Biochemist: The target is a tetratricopeptide repeat protein from sulfur-oxidizing symbionts, possibly a single domain: MLKKMTLDELKAELNAINSSDNHTRKIEICTQILELIPEEAKDDKFKAFNDRGSTYANLGEYQKAINDYYQSIQ

The starting binder is a nanobody, numbered sequentially along its chain: QVQLQESGGGLVQPGGSLRLSCAASGRISSNDGMSWFRQAPGKEREFVAVAFRLRGASFYADSVQGRFTVSRDDAKNTVYLQMNSLKPEDTAVYYCAIFRFRPGEPNKLYWGQGTQVTVSS

Modelled complex:
Amino acid sequence: MLKKMTLDELKAELNAINSSDNHTRKIEICTQILELIPEEAKDDKFKAFNDRGSTYANLGEYQKAINDYYQSIQ
Amino acid sequence: QVQLQESGGGLVQPGGSLRLSCAASGRISSNDGMSWFRQAPGKEREFVAVAFRLRGASFYADSVQGRFTVSRDDAKNTVYLQMNSLKPEDTAVYYCAIFRFRPGEPNKLYWGQGTQVTVSS
């Protein structure tokens, strides 16, 4: 990742675009959040995997969607 | 290795309800996702719902949230889809699917044969 945003900045952008059709940006943000959070941060982990999973489902990427949903509850 | 048998489809009026069942043969683990998809005429197959045993967690497509409930009976290796407040837009072939998660193996997806649901007056 060539551009680095803070966790707070990523969360703010995700909330701002959550209702938009910008699927590519949603996936990028959720992926970056998952790289930054510690494993113990269960609420952040759930939200990022769940949001990415839902975005993949809207794109028809069902194996990726189901895998993210599974990860969200680990 | 997994065989899936759907049942419960049929013709129903708008506002009505149906309950779909899917029995799985073979071994199902707690890590497997038991799910439903649907394919309407002229459309691509779409995700409807998935149920995991872990935490009793379920996830739904936006279009069915609040109207459909997925559940599983692990003793019977069976997944159910309770469909309430049915709309003509819910008309589709409904497929049961198992997402298999195994350590050291590629994830695998198994499909049933489908059951027709028609919502029409």
């Amino acid at each position: 990742m060539l551009k680095k945003m803070t966790l707070d900045e990523l969360k703010a952008e995700l909330n701002a675009i959550n209702s938009s059709d910008n699927h590519t940006r949603k996936i990028e943000i959720c992926t970056q959040i998952l790289e930054l959070i510690p494993e113990e941060a269960k609420d952040d982990k759930f939200k990022a995997f769940n949001d990415r999973g839902s975005t993949y489902a809207n794109l028809g990427e069902y194996q990726k969607a189901i895998n993210d949903y599974y990860q969200s509850i680990q | 290795q997994v065989q899936l048998q759907e049942s419960g489809g049929g013709l129903v009026q708008p506002g009505g309800s149906l309950r779909l069942s899917c029995a799985a043969s073979g071994r199902i683990s707690s890590n497997d996702g038991m799910s439903w998809f649907r394919q309407a005429p002229g459309k691509e197959r779409e995700f409807v719902a998935v149920a995991f045993r872990l935490r009793g967690a379920s996830f739904y497509a936006d279009s069915v949230q609040g109207r459909f409930t997925v559940s599983r009976d692990d003793a019977k290796n069976t997944v159910y889809l309770q469909m309430n407040s049915l709309k003509p837009e819910d008309t589709a072939v409904y497929y049961c699917a198992i997402f298999r998660f195994r350590p050291g193996e590629p994830n695998k997806l198994y499909w049933g044969q489908g059951t027709q649901v028609t919502v029409s007056s």

Where do they meet?

Structural biologist: On a helical, largely hydrophobic target surface that includes Phe46, Tyr62, Ile66, Tyr69, Tyr70 and Ile73. The nanobody covers it mainly with phenylalanines: 37 and 47 in the framework, 52 and 59 in CDR2, and 99 and 101 in CDR3. Every structure here, and every gain, loss or tie, is a computational estimate rather than a measurement.

Biochemist: With that design as the current lead, what does p.Phe59Met+p.Phe99Leu do?

Structural biologist: Predicted affinity falls sharply. In the lead, Phe59 rests against target Phe46, Tyr69 and Ile73, and Phe99 against target Tyr62, Gln63 and Ile66. The variant cannot be placed reliably. Both new side chains are hydrophobic, so the rings' shape may matter too.

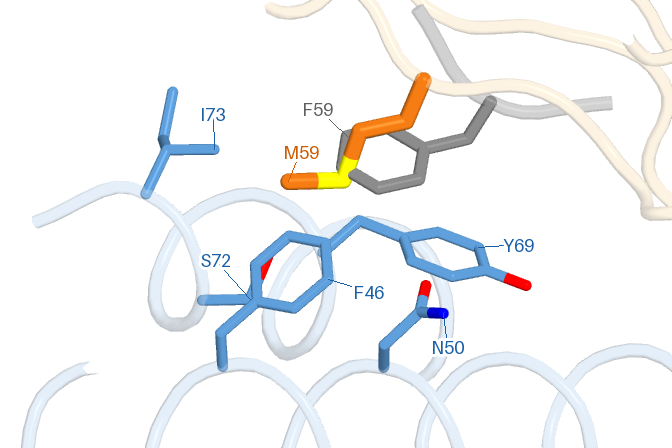
The p.Phe59Met replacement near target Phe46, Tyr69 and Ile73, with the old side chain gray, the new one orange and target residues blue. Throughout, dashed lines are the polar contacts of just the one model drawn; the text follows the consensus of the predictions, so the two can differ.

Biochemist: And p.Phe59Val+p.Phe99Leu?

Structural biologist: It is expected to be a weaker binder. The short Val59 keeps only target Tyr69, while Leu99 trades target Tyr62 for Asn67. Binder Phe47 and Val50 also lose target Ile66, suggesting a poorer fit over the hydrophobic patch.

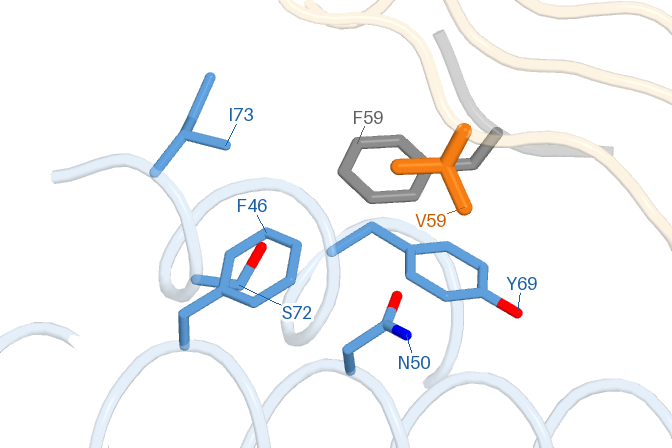
The p.Phe59Val replacement beside target Phe46, Tyr69 and Ile73.

Biochemist: What about p.Arg55Phe+p.Phe101Asp?

Structural biologist: That underperforms in silico. In CDR2, Arg55 sits near the like-charged target Lys42 but hydrogen-bonds to the backbone of target Ile73; Phe55 merely grazes Ile73. Phe101 lies against target Ile66, Asn67 and Tyr70, whereas Asp101 just brushes the last two. A small carboxylate probably covers this surface poorly.

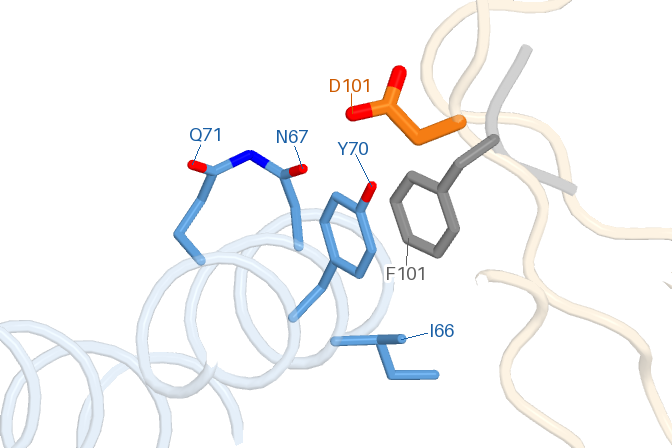
The p.Phe101Asp replacement with target Ile66, Asn67 and Tyr70.

Biochemist: How does p.Leu54Glu+p.Phe101Tyr fare?

Structural biologist: It comes out behind in the prediction. In CDR2, Leu54 leans on target Ile73 and Gln74; Glu54 gives that up for a hydrogen bond to Gln74. Tyr101 holds no lasting contact. Either loss of nonpolar contact could be responsible.

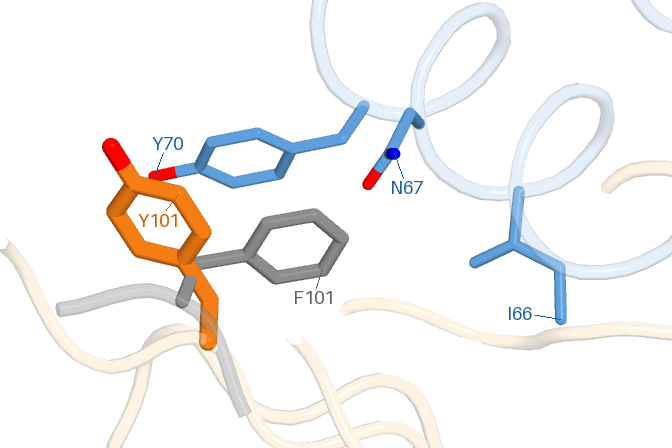
The p.Phe101Tyr replacement with target Ile66, Asn67 and Tyr70.

Biochemist: And p.Phe59Leu+p.Asn107Glu?

Structural biologist: The pair is predicted to be harmful. Yet Leu59 keeps the ring's three partners, and in CDR3, where Asn107 only skims target Asn67, Glu107 hydrogen-bonds to it and, through its backbone, to target Gln63. Binder Phe47 and Val50 do lose target Ile66, but the contacts offer no clear explanation.

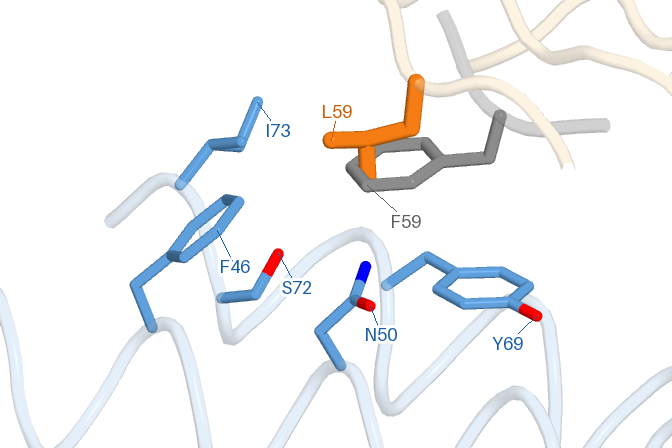
The p.Phe59Leu replacement beside target Phe46, Tyr69 and Ile73.

Biochemist: What happens with p.Phe59Thr+p.Phe99His?

Structural biologist: It is expected to be a much weaker binder. No dependable binding mode emerges. Two rings that cover hydrophobic target residues become smaller and more polar, which plausibly undermines both patches.

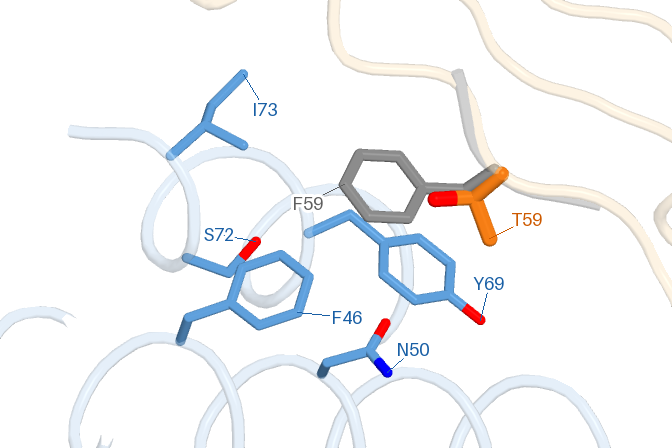
The p.Phe59Thr replacement laid onto the lead's pose, near target Phe46, Tyr69 and Ile73.

Biochemist: And p.Arg55Val+p.Phe99Leu?

Structural biologist: Predicted affinity falls. Val55 loses the arginine's hold on target Ile73, and Leu99 keeps target Gln63 and Ile66 but not Tyr62. Any relief of repulsion from target Lys42 apparently fails to compensate.

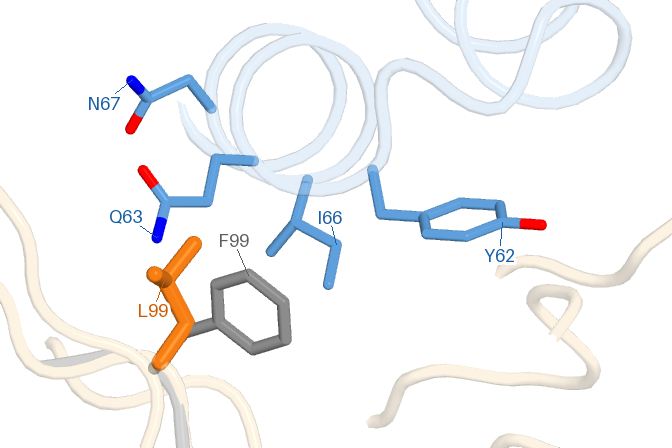
The p.Phe99Leu replacement among target Tyr62, Gln63, Ile66 and Asn67.

Biochemist: What about p.Asn31Ser+p.Phe52Val?

Structural biologist: It comes out far behind in the prediction. In the lead, CDR1's Asn31 touches target Tyr70, and Phe52 spans target Tyr69, Tyr70 and Ile73. The variant's placement is uncertain. Valine is probably too small to bridge those residues, though its effect is not isolated.

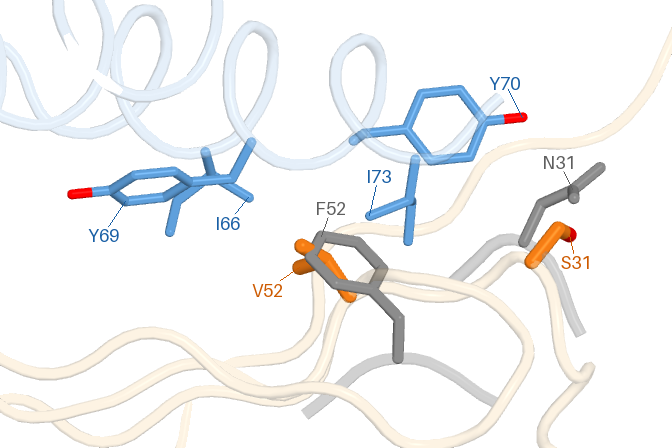
The p.Asn31Ser+p.Phe52Val variant laid onto the lead's pose, near target Tyr69, Tyr70 and Ile73.

Biochemist: And p.Asn31Ser+p.Val50Ile?

Structural biologist: This outperforms the current lead in silico and takes its place. Ser31 has only a glancing contact with target Tyr70. In CDR2, Ile50 meets target Ile66 as valine does, and its extra carbon may fill the space better. Serine's presence here also points to Val52 as the previous variant's likelier problem.

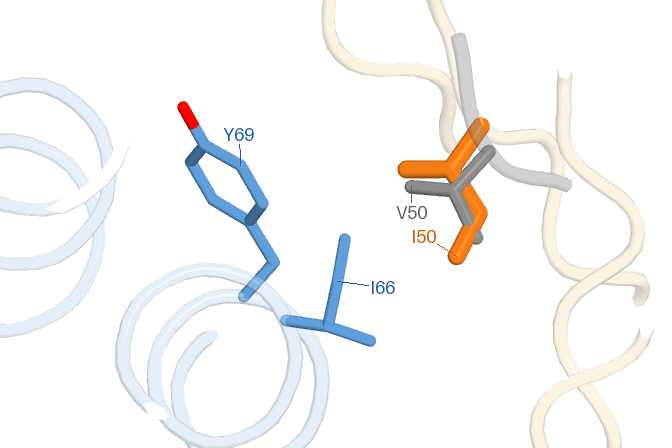
The p.Val50Ile replacement beside target Ile66 and Tyr69.

Biochemist: On that background, what does p.Ser31Phe+p.Phe59Gly do?

Structural biologist: Predicted affinity drops steeply, and the complex has no trustworthy arrangement. Glycine removes the ring that now touches target Phe46, Asn50, Tyr69 and Ile73, while the bulky Phe31 might crowd target Tyr70.

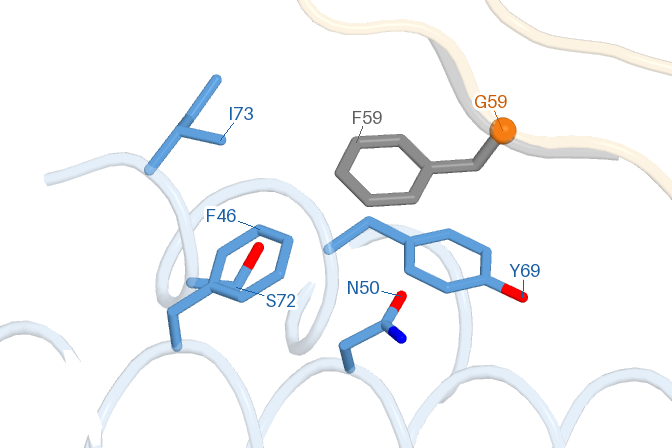
The p.Phe59Gly replacement laid onto the lead's pose, near target Phe46, Asn50, Tyr69 and Ile73.

Biochemist: How about p.Lys108Ala+p.Leu109Ile?

Structural biologist: The pair is predicted to be helpful, and both CDR3 replacements join the current lead. Ile109 settles against target Gln63, which leucine hardly reaches, perhaps because its branching fits better. Neither Lys108 nor Ala108 has a persistent target contact, so any contribution there is presumably indirect.

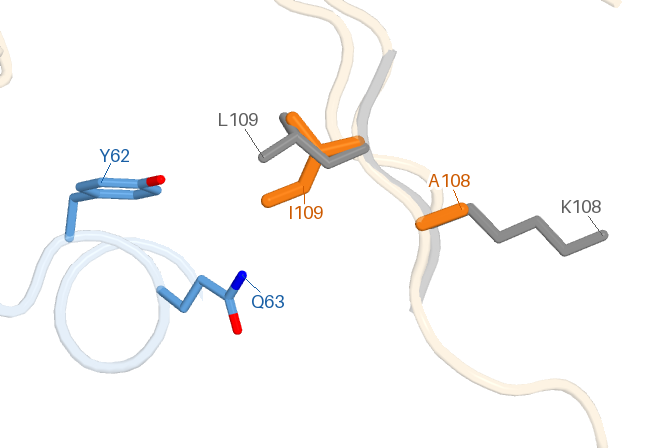
The p.Lys108Ala+p.Leu109Ile replacements with target Tyr62 and Gln63.

Biochemist: And p.Ser31Asp+p.Leu54Pro?

Structural biologist: It underperforms badly in silico. Asp31, like serine, only skims target Tyr70. Pro54 loses most of leucine's contact with target Ile73, and binder Arg55 loses its hydrogen bond to that residue's backbone. Proline's rigidity may distort the loop.

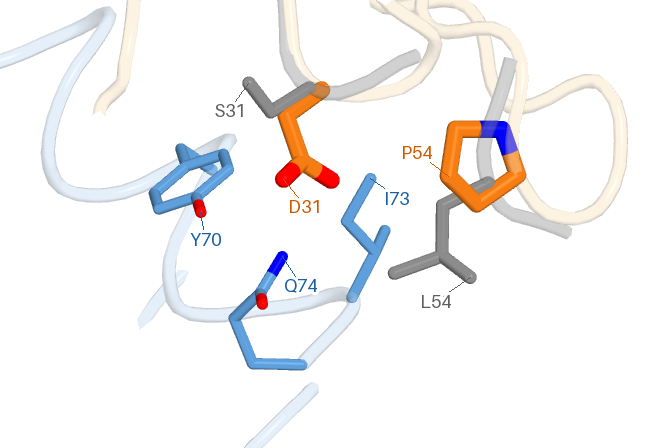
The p.Ser31Asp+p.Leu54Pro replacements near target Tyr70, Ile73 and Gln74.

Biochemist: What of p.Phe59Leu+p.Phe101Lys?

Structural biologist: It is expected to bind far more weakly. No credible pose is found. Besides losing the ring at 59, the binder puts a flexible, charged chain where Phe101 covers target Ile66, Asn67 and Tyr70, probably a poor match.

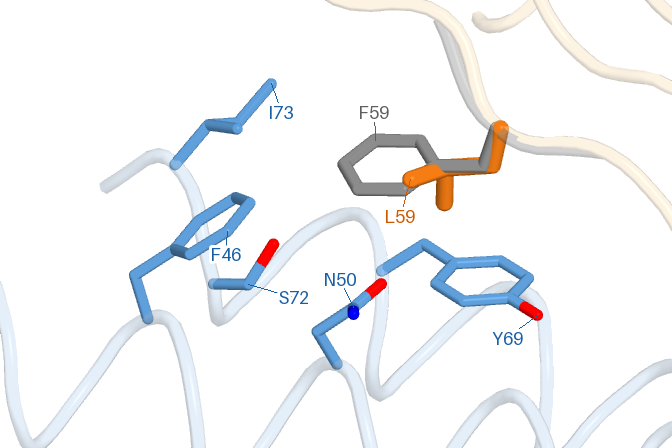
The p.Phe59Leu replacement laid onto the lead's pose, near target Phe46, Tyr69 and Ile73.

Biochemist: And p.Phe101Tyr+p.Ile109Val?

Structural biologist: Predicted affinity is essentially unchanged, so the current lead stays. The pose shifts, however. Tyr101 retains only target Tyr70, and Val109 meets target Tyr62 and Ile66 instead of Gln63. Binder Phe37 and Phe47 move to target Ala57, Ser54 and Asn58. Gains and losses seem to balance, so tyrosine at 101 can be tolerated.

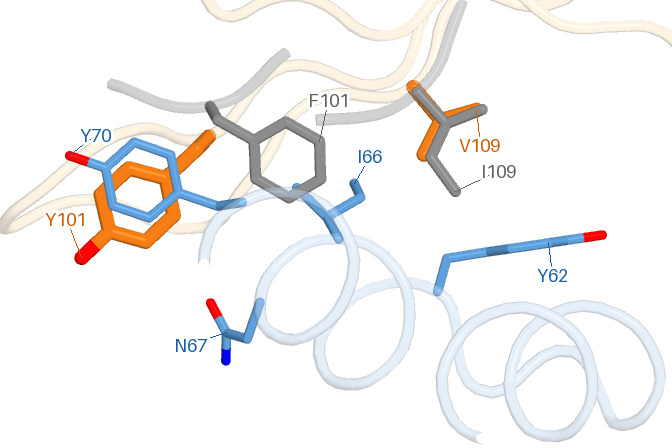
The p.Phe101Tyr+p.Ile109Val replacements, with the old binder laid onto the new pose, near target Tyr62, Ile66 and Tyr70.

Biochemist: What does p.Ser29Phe+p.Phe52Tyr do?

Structural biologist: It comes out ahead in the prediction and becomes the current lead. The framework shifts much as in the previous variant. Tyr52 keeps target Tyr69 and Ile73, leaves Tyr70, and gains Phe46 and a hydrogen bond to Asn50. A ring with a polar tip plausibly suits this mixed surface. CDR1 position 29 has no stable target contact before or after, though an indirect effect remains possible.

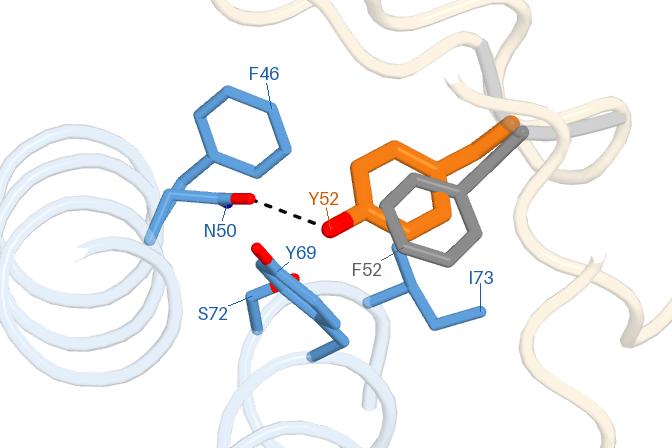
The p.Phe52Tyr replacement, with the old binder laid onto the new pose, among target Phe46, Asn50, Tyr69 and Ile73.

Biochemist: And p.Leu54Phe+p.Glu105Gly?

Structural biologist: Predicted affinity rises, and both replacements are kept. Phe54 rests on target Ile73 as leucine does, offering a broader surface. CDR3 position 105 stays clear of the target, but binder Asn107 gains hydrogen bonds to target Gln63, while Phe101 loses target Ile66. Glycine may let the loop resettle, though the two effects cannot be separated.

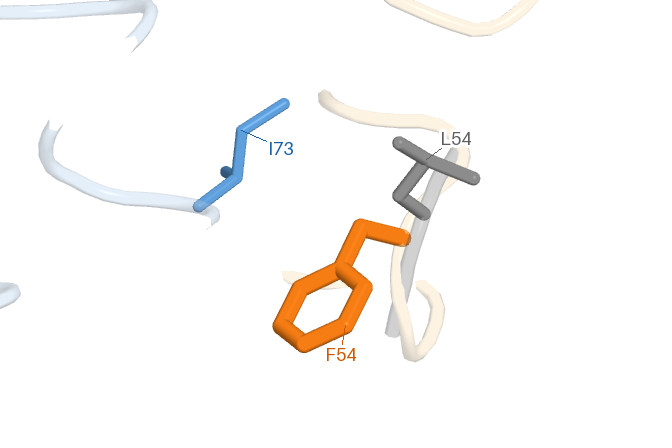
The p.Leu54Phe replacement beside target Ile73.

Biochemist: Which design is best overall?

Structural biologist: That last one, p.Ser29Phe+p.Asn31Ser+p.Val50Ile+p.Phe52Tyr+p.Leu54Phe+p.Glu105Gly+p.Lys108Ala+p.Leu109Ile. It is expected to be a much stronger binder than the start, with a confidently modelled interface: QVQLQESGGGLVQPGGSLRLSCAASGRIFSSDGMSWFRQAPGKEREFVAIAYRFRGASFYADSVQGRFTVSRDDAKNTVYLQMNSLKPEDTAVYYCAIFRFRPGGPNAIYWGQGTQVTVSS

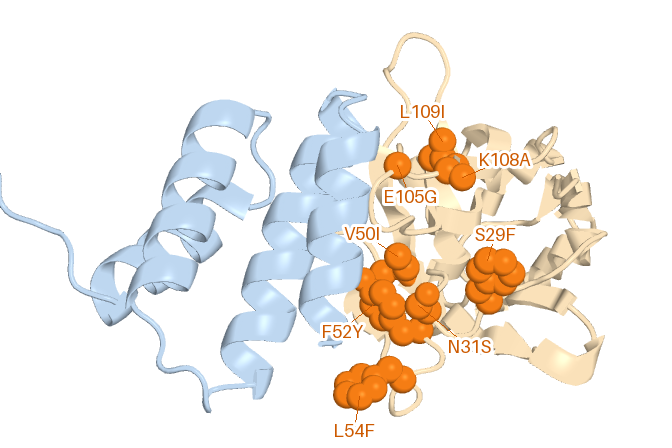
The final complex, target pale blue and binder pale orange, with side chains that differ from the start as orange spheres.

Biochemist: So what does this target want from a binder?

Structural biologist: The predictions favor broad aromatic coverage with hydrogen bonds alongside. In the final pose, binder Tyr52 spans target Phe46, Tyr69 and Ile73 and hydrogen-bonds to Asn50 and Ser72. Binder Phe59 covers target Phe46, Lys47, Asn50 and Asp51, Phe99 covers target Ile66 and Tyr69, and Phe101 meets target Tyr70.

Around those rings, they favor hydrophobic binder residues: Ile50 against target Tyr69, Phe54 against target Ile73 and Ile109 against target Tyr62, with a small Ser31 beside target Tyr70. Binder Asn107 supplies hydrogen bonds to target Gln63 and Asn67, and framework Asp62 one to target Asn18.

They disfavor giving up the rings at binder positions 52, 59 and 99, a charge at 101, and glutamate or proline at 54. Because the replacements all come in pairs, these preferences are inferences, best supported at 59 and 99, where every variant lacking the phenylalanine falls behind in the prediction.